# Nanobody variants against L-2-amino-thiazoline-4-carboxylic acid hydrolase

The target is bacterial L-2-amino-thiazoline-4-carboxylic acid hydrolase: MIKNKSEFKGRHIEDMRNAFEHRALWLYVLYKEAVSAGLSEDFARKAIKKCGNFHGAHKFTHTDDFEIFHKEFVNDNVKDIFQMEDTCTERDLSVDFHYCPLVSAWKKIGASDDEIALLCDIAMDGDRGICEVLGLDFKLGKTIAKGDPICEIRIKQPNKHNTES

The starting nanobody, numbered sequentially along the chain: QLQLQESGPGLVKPSETLSLTCTVSGGSVDDVRYLWGWIRQPPGKGLEWIGHIFNGDFTEYNPSLENRVTISVDTSKNQFSLKLSSVTAADTAVYYCARGRPAGPGEFVLDYRGQGTLVTVSS

All structures and binding outcomes here are computed, and none has been measured.

## 1. Asparagine 55 to tyrosine

The asparagine 55 to tyrosine form of the binder is predicted to grip the target far less tightly than the starting design. Binder Asn55, in CDR2, lies against target Lys50 and hydrogen-bonds to target Asn53. With tyrosine there is no reliable placement of the binder, perhaps because the ring is too bulky to sit so close to the helix. Asn55 stays.

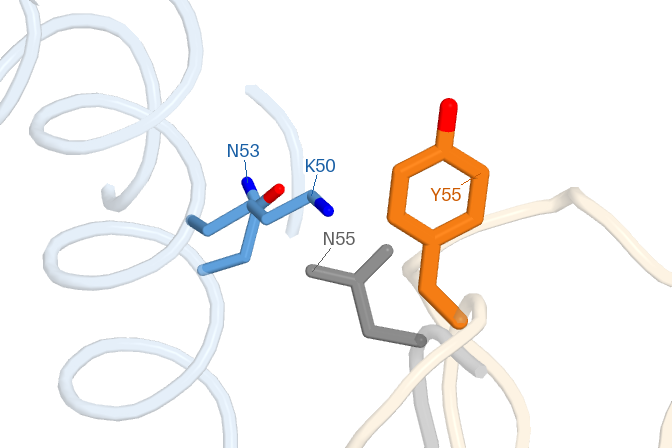
Binder asparagine 55 (gray) to tyrosine (orange), with target Lys50 and Asn53 in blue. Dashes in these pictures mark polar contacts in a single prediction; the text follows the consensus of the predictions, so the two can differ.

## 2. Phenylalanine 58 to glutamine

Phenylalanine 58 to glutamine comes out as essentially no change in predicted binding from the running best. In CDR2, the Phe58 ring rests against target Lys50 and Phe54. Glutamine keeps the contact with target Phe54 and gives up the lysine, which suggests that the latter contact is dispensable. The mutation is not carried forward.

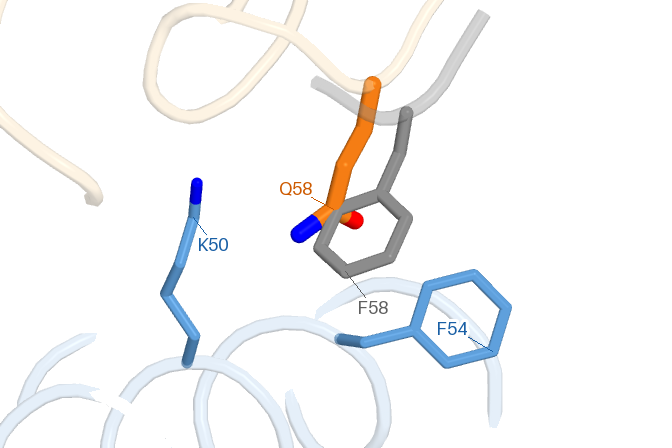
Binder phenylalanine 58 to glutamine, beside target Lys50 and Phe54.

## 3. Phenylalanine 54 to leucine

According to the prediction, phenylalanine 54 to leucine makes the binder worse at holding the target. The binder's own Phe54, also in CDR2, covers target Asn53, Ala57 and His58, on neighbouring helical turns. The leucine variant has no dependable pose to inspect, but a broad, flat ring plausibly covers this patch better than a smaller, branched side chain.

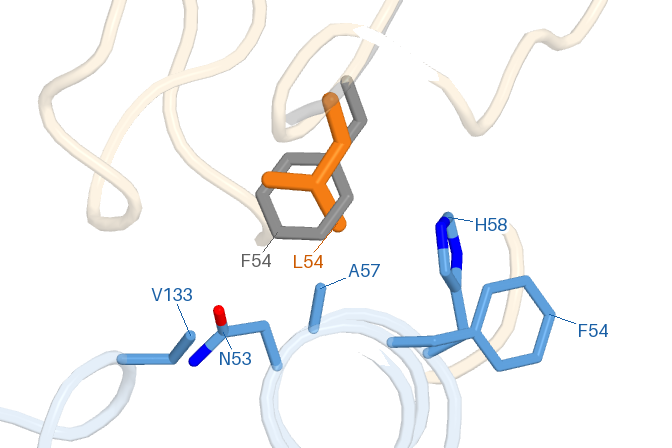
Binder phenylalanine 54 to leucine, with target Asn53, Phe54, Ala57, His58 and Val133.

## 4. Asparagine 55 to leucine

If the binder is given the asparagine 55 to leucine mutation, it is expected to bind much as the running best does. Leucine cannot make the amide's hydrogen bond, but it nestles against target Lys50, Asn53 and Phe54. Next door, binder Phe54 loses touch with target Asn53. The gains and losses seem to cancel, and Asn55 is retained.

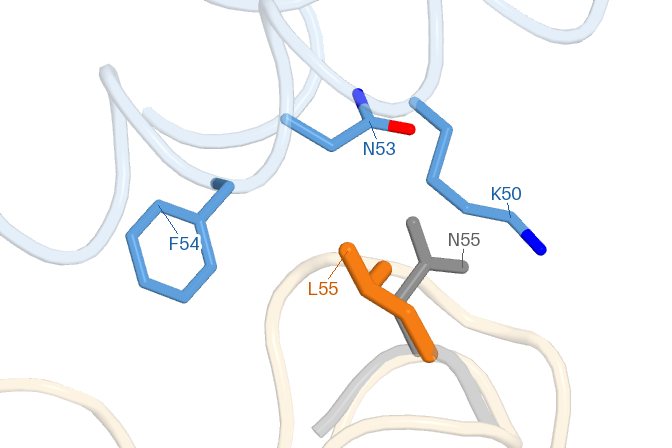
Binder asparagine 55 to leucine, near target Lys50, Asn53 and Phe54.

## 5. Phenylalanine 58 to valine

The phenylalanine 58 to valine form has a far weaker computed grip than the running best. Where the ring spans target Lys50 and Phe54, valine yields no trustworthy arrangement. It is short and branches right beside the backbone, so it may fail to reach the target ring that both phenylalanine and glutamine touch.

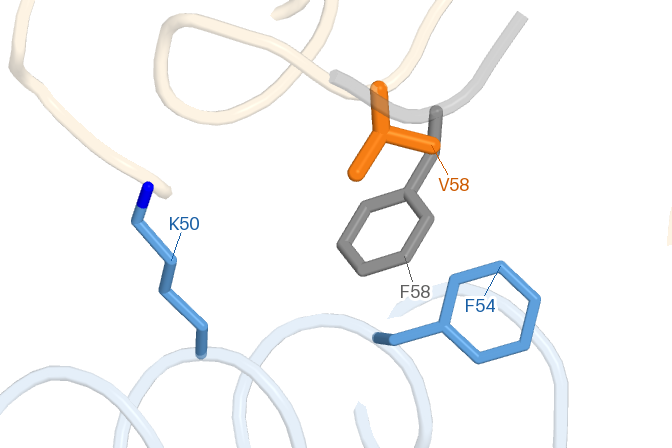
Binder phenylalanine 58 to valine, with target Lys50 and Phe54.

## 6. Glycine 106 to alanine

Glycine 106 to alanine registers as no real change from the running best in modelled binding. This CDR3 residue only grazes target His58, with or without the added methyl group. The loop apparently has room for a small side chain but gains nothing from it, and glycine stays.

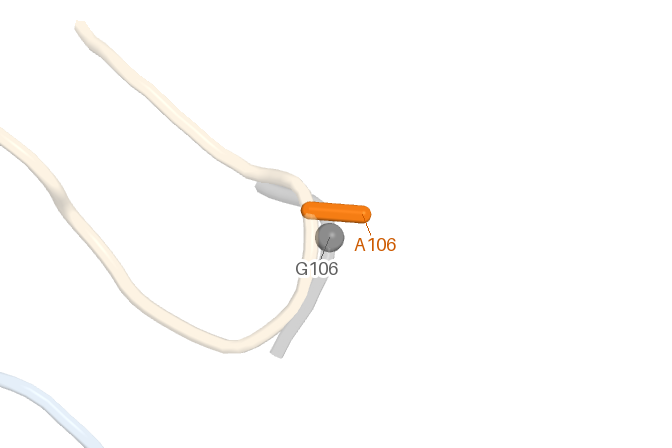
Binder glycine 106 to alanine, with no target residue near enough to be drawn.

## 7. Proline 102 to glutamate

By the prediction, proline 102 to glutamate leaves the binder far worse at holding the target. Pro102, in CDR3, sits against target Ala57 and His62 and hydrogen-bonds to that histidine through its backbone. The glutamate variant cannot be placed with confidence. Losing the ring may loosen the loop, and a carboxylate is probably a poor partner for the alanine's methyl group.

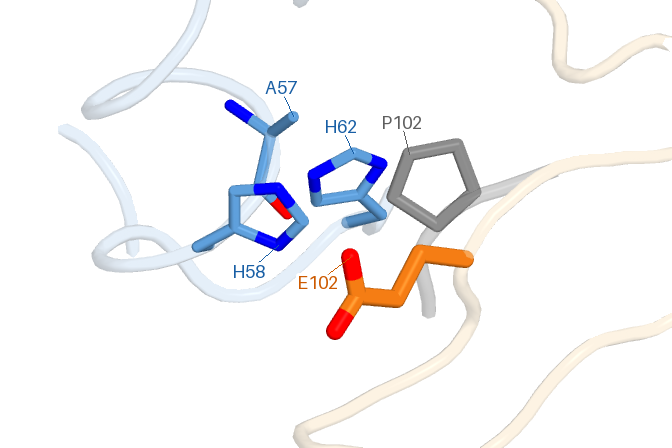
Binder proline 102 to glutamate, beside target Ala57, His58 and His62.

## 8. Phenylalanine 58 to leucine

Given phenylalanine 58 to leucine, the binder is expected to bind far worse than the running best. The ring's contacts with target Lys50 and Phe54 give way to an uncertain pose. Since polar glutamine is tolerated while leucine and valine are not, hydrophobicity alone seems insufficient. Reach and a flat end group, which phenylalanine and glutamine share, may matter more.

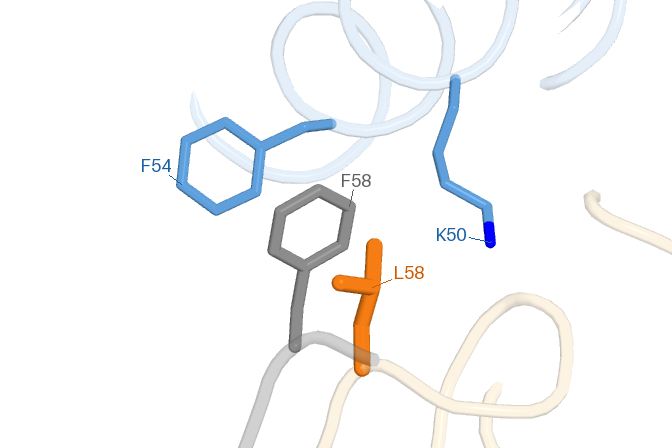
Binder phenylalanine 58 to leucine, next to target Lys50 and Phe54.

## 9. Glycine 104 to leucine

The glycine 104 to leucine form is modelled as gripping less tightly than the running best. Gly104, in CDR3, skims target Ala57 and the loop residues Phe60, Thr61 and His62. With leucine, the binder finds no well-defined position. Glycine allows backbone shapes that leucine resists, which could matter in this sequence, but such light contacts do not explain the drop.

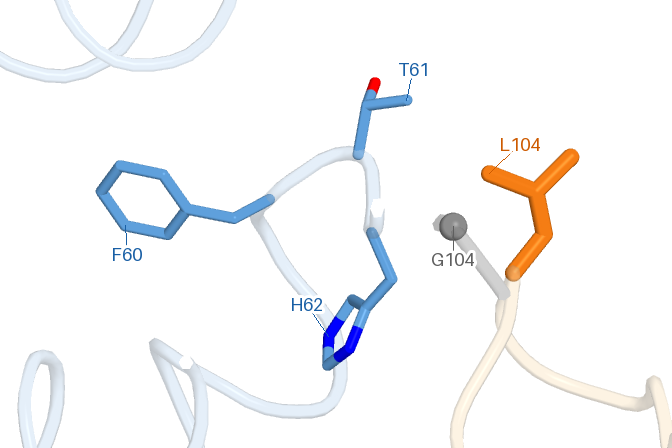
Binder glycine 104 to leucine, laid onto the earlier design's pose, with target Phe60, Thr61 and His62.

## 10. Phenylalanine 54 to leucine and proline 102 to histidine

Phenylalanine 54 to leucine with proline 102 to histidine is a predicted regression from the running best. Both original residues touch target Ala57, and between them they also cover Asn53, His58 and His62. The double variant gives no reliable complex. Leu54 is already unfavorable alone, so the histidine's own effect remains unclear.

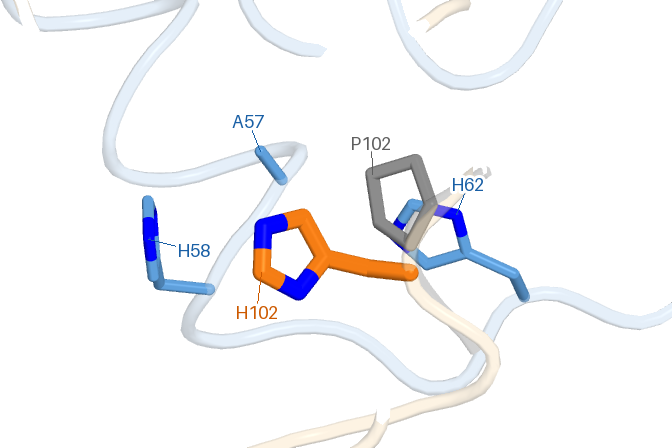
Binder proline 102 to histidine, with target Ala57, His58 and His62.

## 11. Phenylalanine 54 to threonine and proline 105 to serine

According to the prediction, phenylalanine 54 to threonine plus proline 105 to serine makes the binder far worse at holding the target. One mutation removes the ring lying over target Asn53, Ala57 and His58. The other removes a CDR3 proline that brushes the target from His58 to Thr61. No convincing pose emerges, and lost packing, a more flexible loop or both could be responsible.

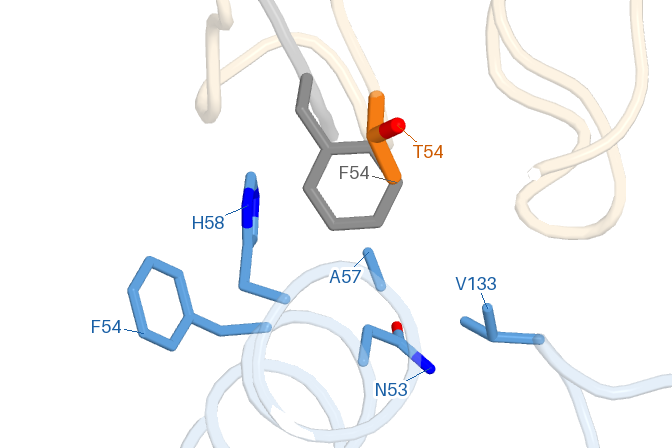
Binder phenylalanine 54 to threonine, among target Asn53, Phe54, Ala57, His58 and Val133.

## 12. Alanine 103 to serine

If alanine 103 is mutated to serine, the binder is expected to bind about the same. Ala103, in CDR3, makes only glancing contact with target His62, whereas Ser103 forms a main-chain hydrogen bond with the histidine's backbone. That bond does not use the new hydroxyl and brings no evident benefit here. The starting design remains the running best.

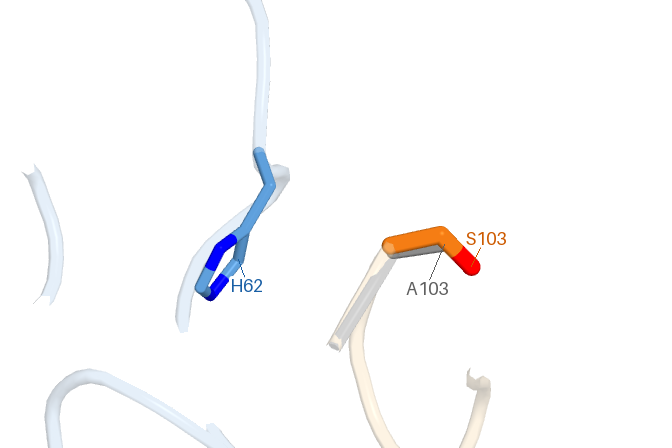
Binder alanine 103 to serine, beside target His62.

## 13. Phenylalanine 54 to tyrosine

The phenylalanine 54 to tyrosine form is predicted to grip the target more tightly. The ring still covers target Asn53, Ala57 and His58, and the residue now hydrogen-bonds to the backbone of Asn53. Over in CDR3, binder Pro105 comes to rest on target Lys59. Tyrosine appears to preserve the aromatic surface that leucine lacks while adding a polar anchor through its hydroxyl. This variant becomes the running best.

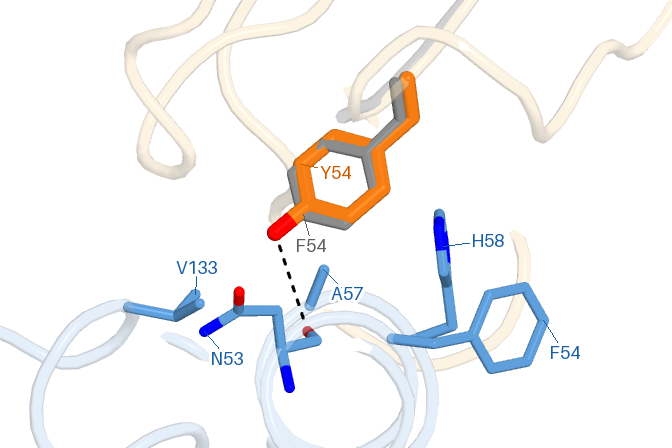
Binder phenylalanine 54 to tyrosine, with target Asn53, Phe54, Ala57, His58 and Val133.

## 14. Asparagine 55 to arginine and phenylalanine 58 to isoleucine

Asparagine 55 to arginine with phenylalanine 58 to isoleucine is a large computed regression from the running best. Both original residues lean on target Lys50, and Phe58 also meets target Phe54; the variant has no dependable placement. Arginine would bring positive charge near the lysine, while isoleucine resembles the branched residues that fare badly at position 58. Either could account for the loss.

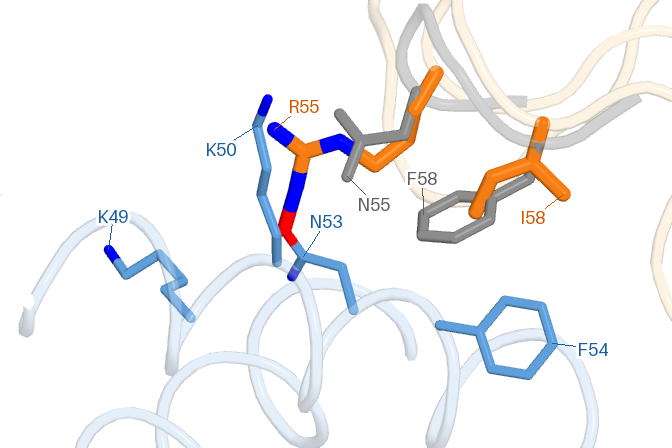
Binder asparagine 55 to arginine and phenylalanine 58 to isoleucine, with target Lys49, Lys50, Asn53 and Phe54.

## 15. Glycine 104 to leucine, with Tyr54 present

The prediction is that glycine 104 to leucine, now alongside Tyr54, makes the binder better at holding the target. Glycine lightly touches target Ala57, His58 and Phe60 through His62, while leucine merely grazes Phe60 and Thr61. The gains lie with its neighbours: binder Pro105 settles against target Phe60 and Thr61, and binder Gly106 makes a backbone-to-backbone hydrogen bond with target His58. Binder Pro102, meanwhile, loses its hydrogen bond to target His62.

Leucine therefore seems to act by reshaping CDR3. The same mutation is unfavorable in variant 9, so its benefit appears to depend on Tyr54, perhaps because the tyrosine steadies the binder on the helix. Both mutations go forward in the running best.

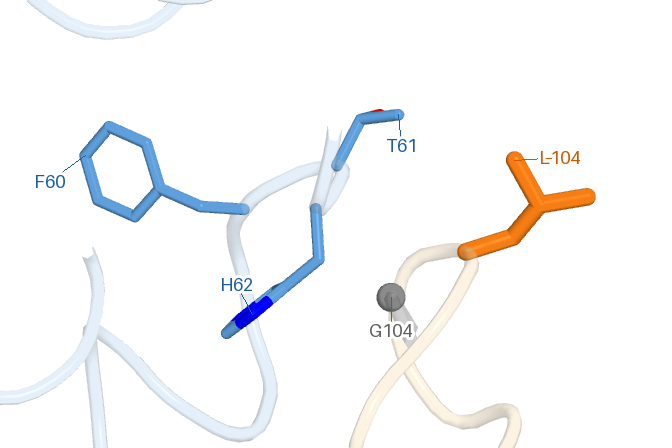
Binder glycine 104 to leucine, near target Phe60, Thr61 and His62.

## 16. Alanine 103 to threonine and leucine 104 to arginine

If the binder is given alanine 103 to threonine and leucine 104 to arginine, it is expected to bind better. In the running best, Ala103 already shares a main-chain hydrogen bond with target His62, and threonine keeps it. Arg104, like leucine, only brushes target Phe60 and Thr61. The contacts thus leave the gain unexplained. Threonine might stiffen the backbone, and arginine might suit a position open to solvent, but neither can be credited alone. The pair joins the running best.

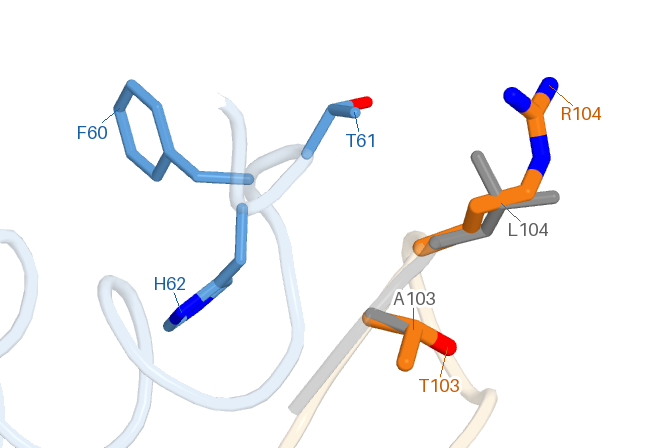
Binder alanine 103 to threonine and leucine 104 to arginine, with target Phe60, Thr61 and His62.

## 17. Threonine 103 to serine and arginine 104 to leucine

The form with threonine 103 to serine and arginine 104 to leucine is predicted to grip far less tightly than the running best. Ser103 loses the backbone bond to target His62 and just skims Ala57 and His58, while Leu104 makes no lasting contact. Binder Pro105 lets go of target Lys59 and Phe60, and the bond from binder Gly106 to target His58 disappears.

This sequence differs from variant 15 only in having serine for alanine at 103. That suggests serine, though harmless in variant 12, unsettles the loop when Tyr54 and Leu104 are present. Neither mutation is kept.

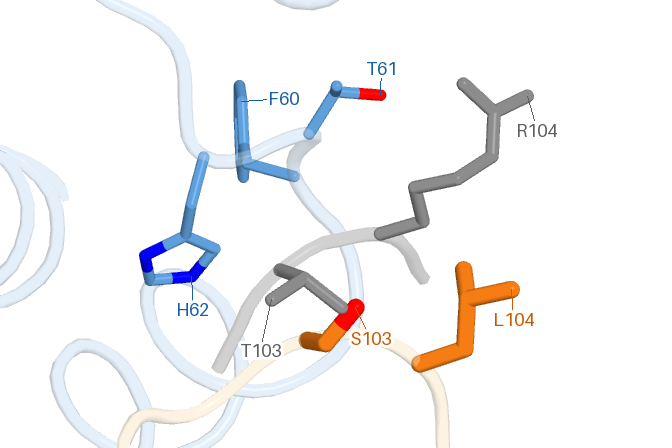
Binder threonine 103 to serine and arginine 104 to leucine, beside target Phe60, Thr61 and His62.

## What the predictions favor

The overall best is variant 16, which carries Tyr54, Thr103 and Arg104. Its predicted binding is far better than the starting design's, although confidence in the modelled interface is only moderate.

Its sequence is: QLQLQESGPGLVKPSETLSLTCTVSGGSVDDVRYLWGWIRQPPGKGLEWIGHIYNGDFTEYNPSLENRVTISVDTSKNQFSLKLSSVTAADTAVYYCARGRPTRPGEFVLDYRGQGTLVTVSS

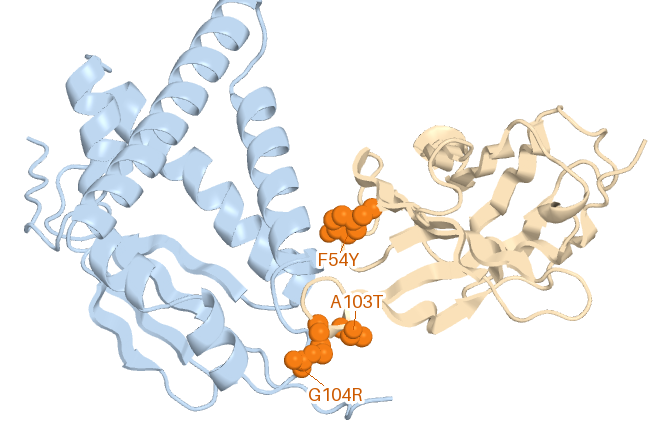
The whole final complex, with the target pale blue, the binder pale orange and the side chains that differ from the start as orange spheres.

Against the target's helical surface, the predictions favor two aromatic residues in CDR2. Binder position 54 does best as tyrosine, covering target Asn53, Phe54, Ala57 and His58 and bonding to the Asn53 backbone. Position 58 suits phenylalanine, against target Lys50 and Phe54, though glutamine is tolerated in the starting design, as is leucine for asparagine at 55. Binder Asp57 forms a salt bridge with target Lys50, and Val32 in CDR1 meets target Asn53, Glu132 and Val133, but neither position is tested by mutation.

Along target Ala57 to His62, the preference seems to be for a CDR3 of matching shape. Binder Pro102 and Pro105 supply the packing, while the backbones of Thr103 and Gly106 bond to target His62 and His58, respectively. Thr103 and Arg104 are favored as a pair, with Tyr54 in place.

The predictions argue against losing the ring at binder position 54, and against tyrosine at 55, branched aliphatic residues at 58 and glutamate at 102. Positions 103 and 104 are best judged in context, since the same residue there can fare very differently as the rest of the binder changes.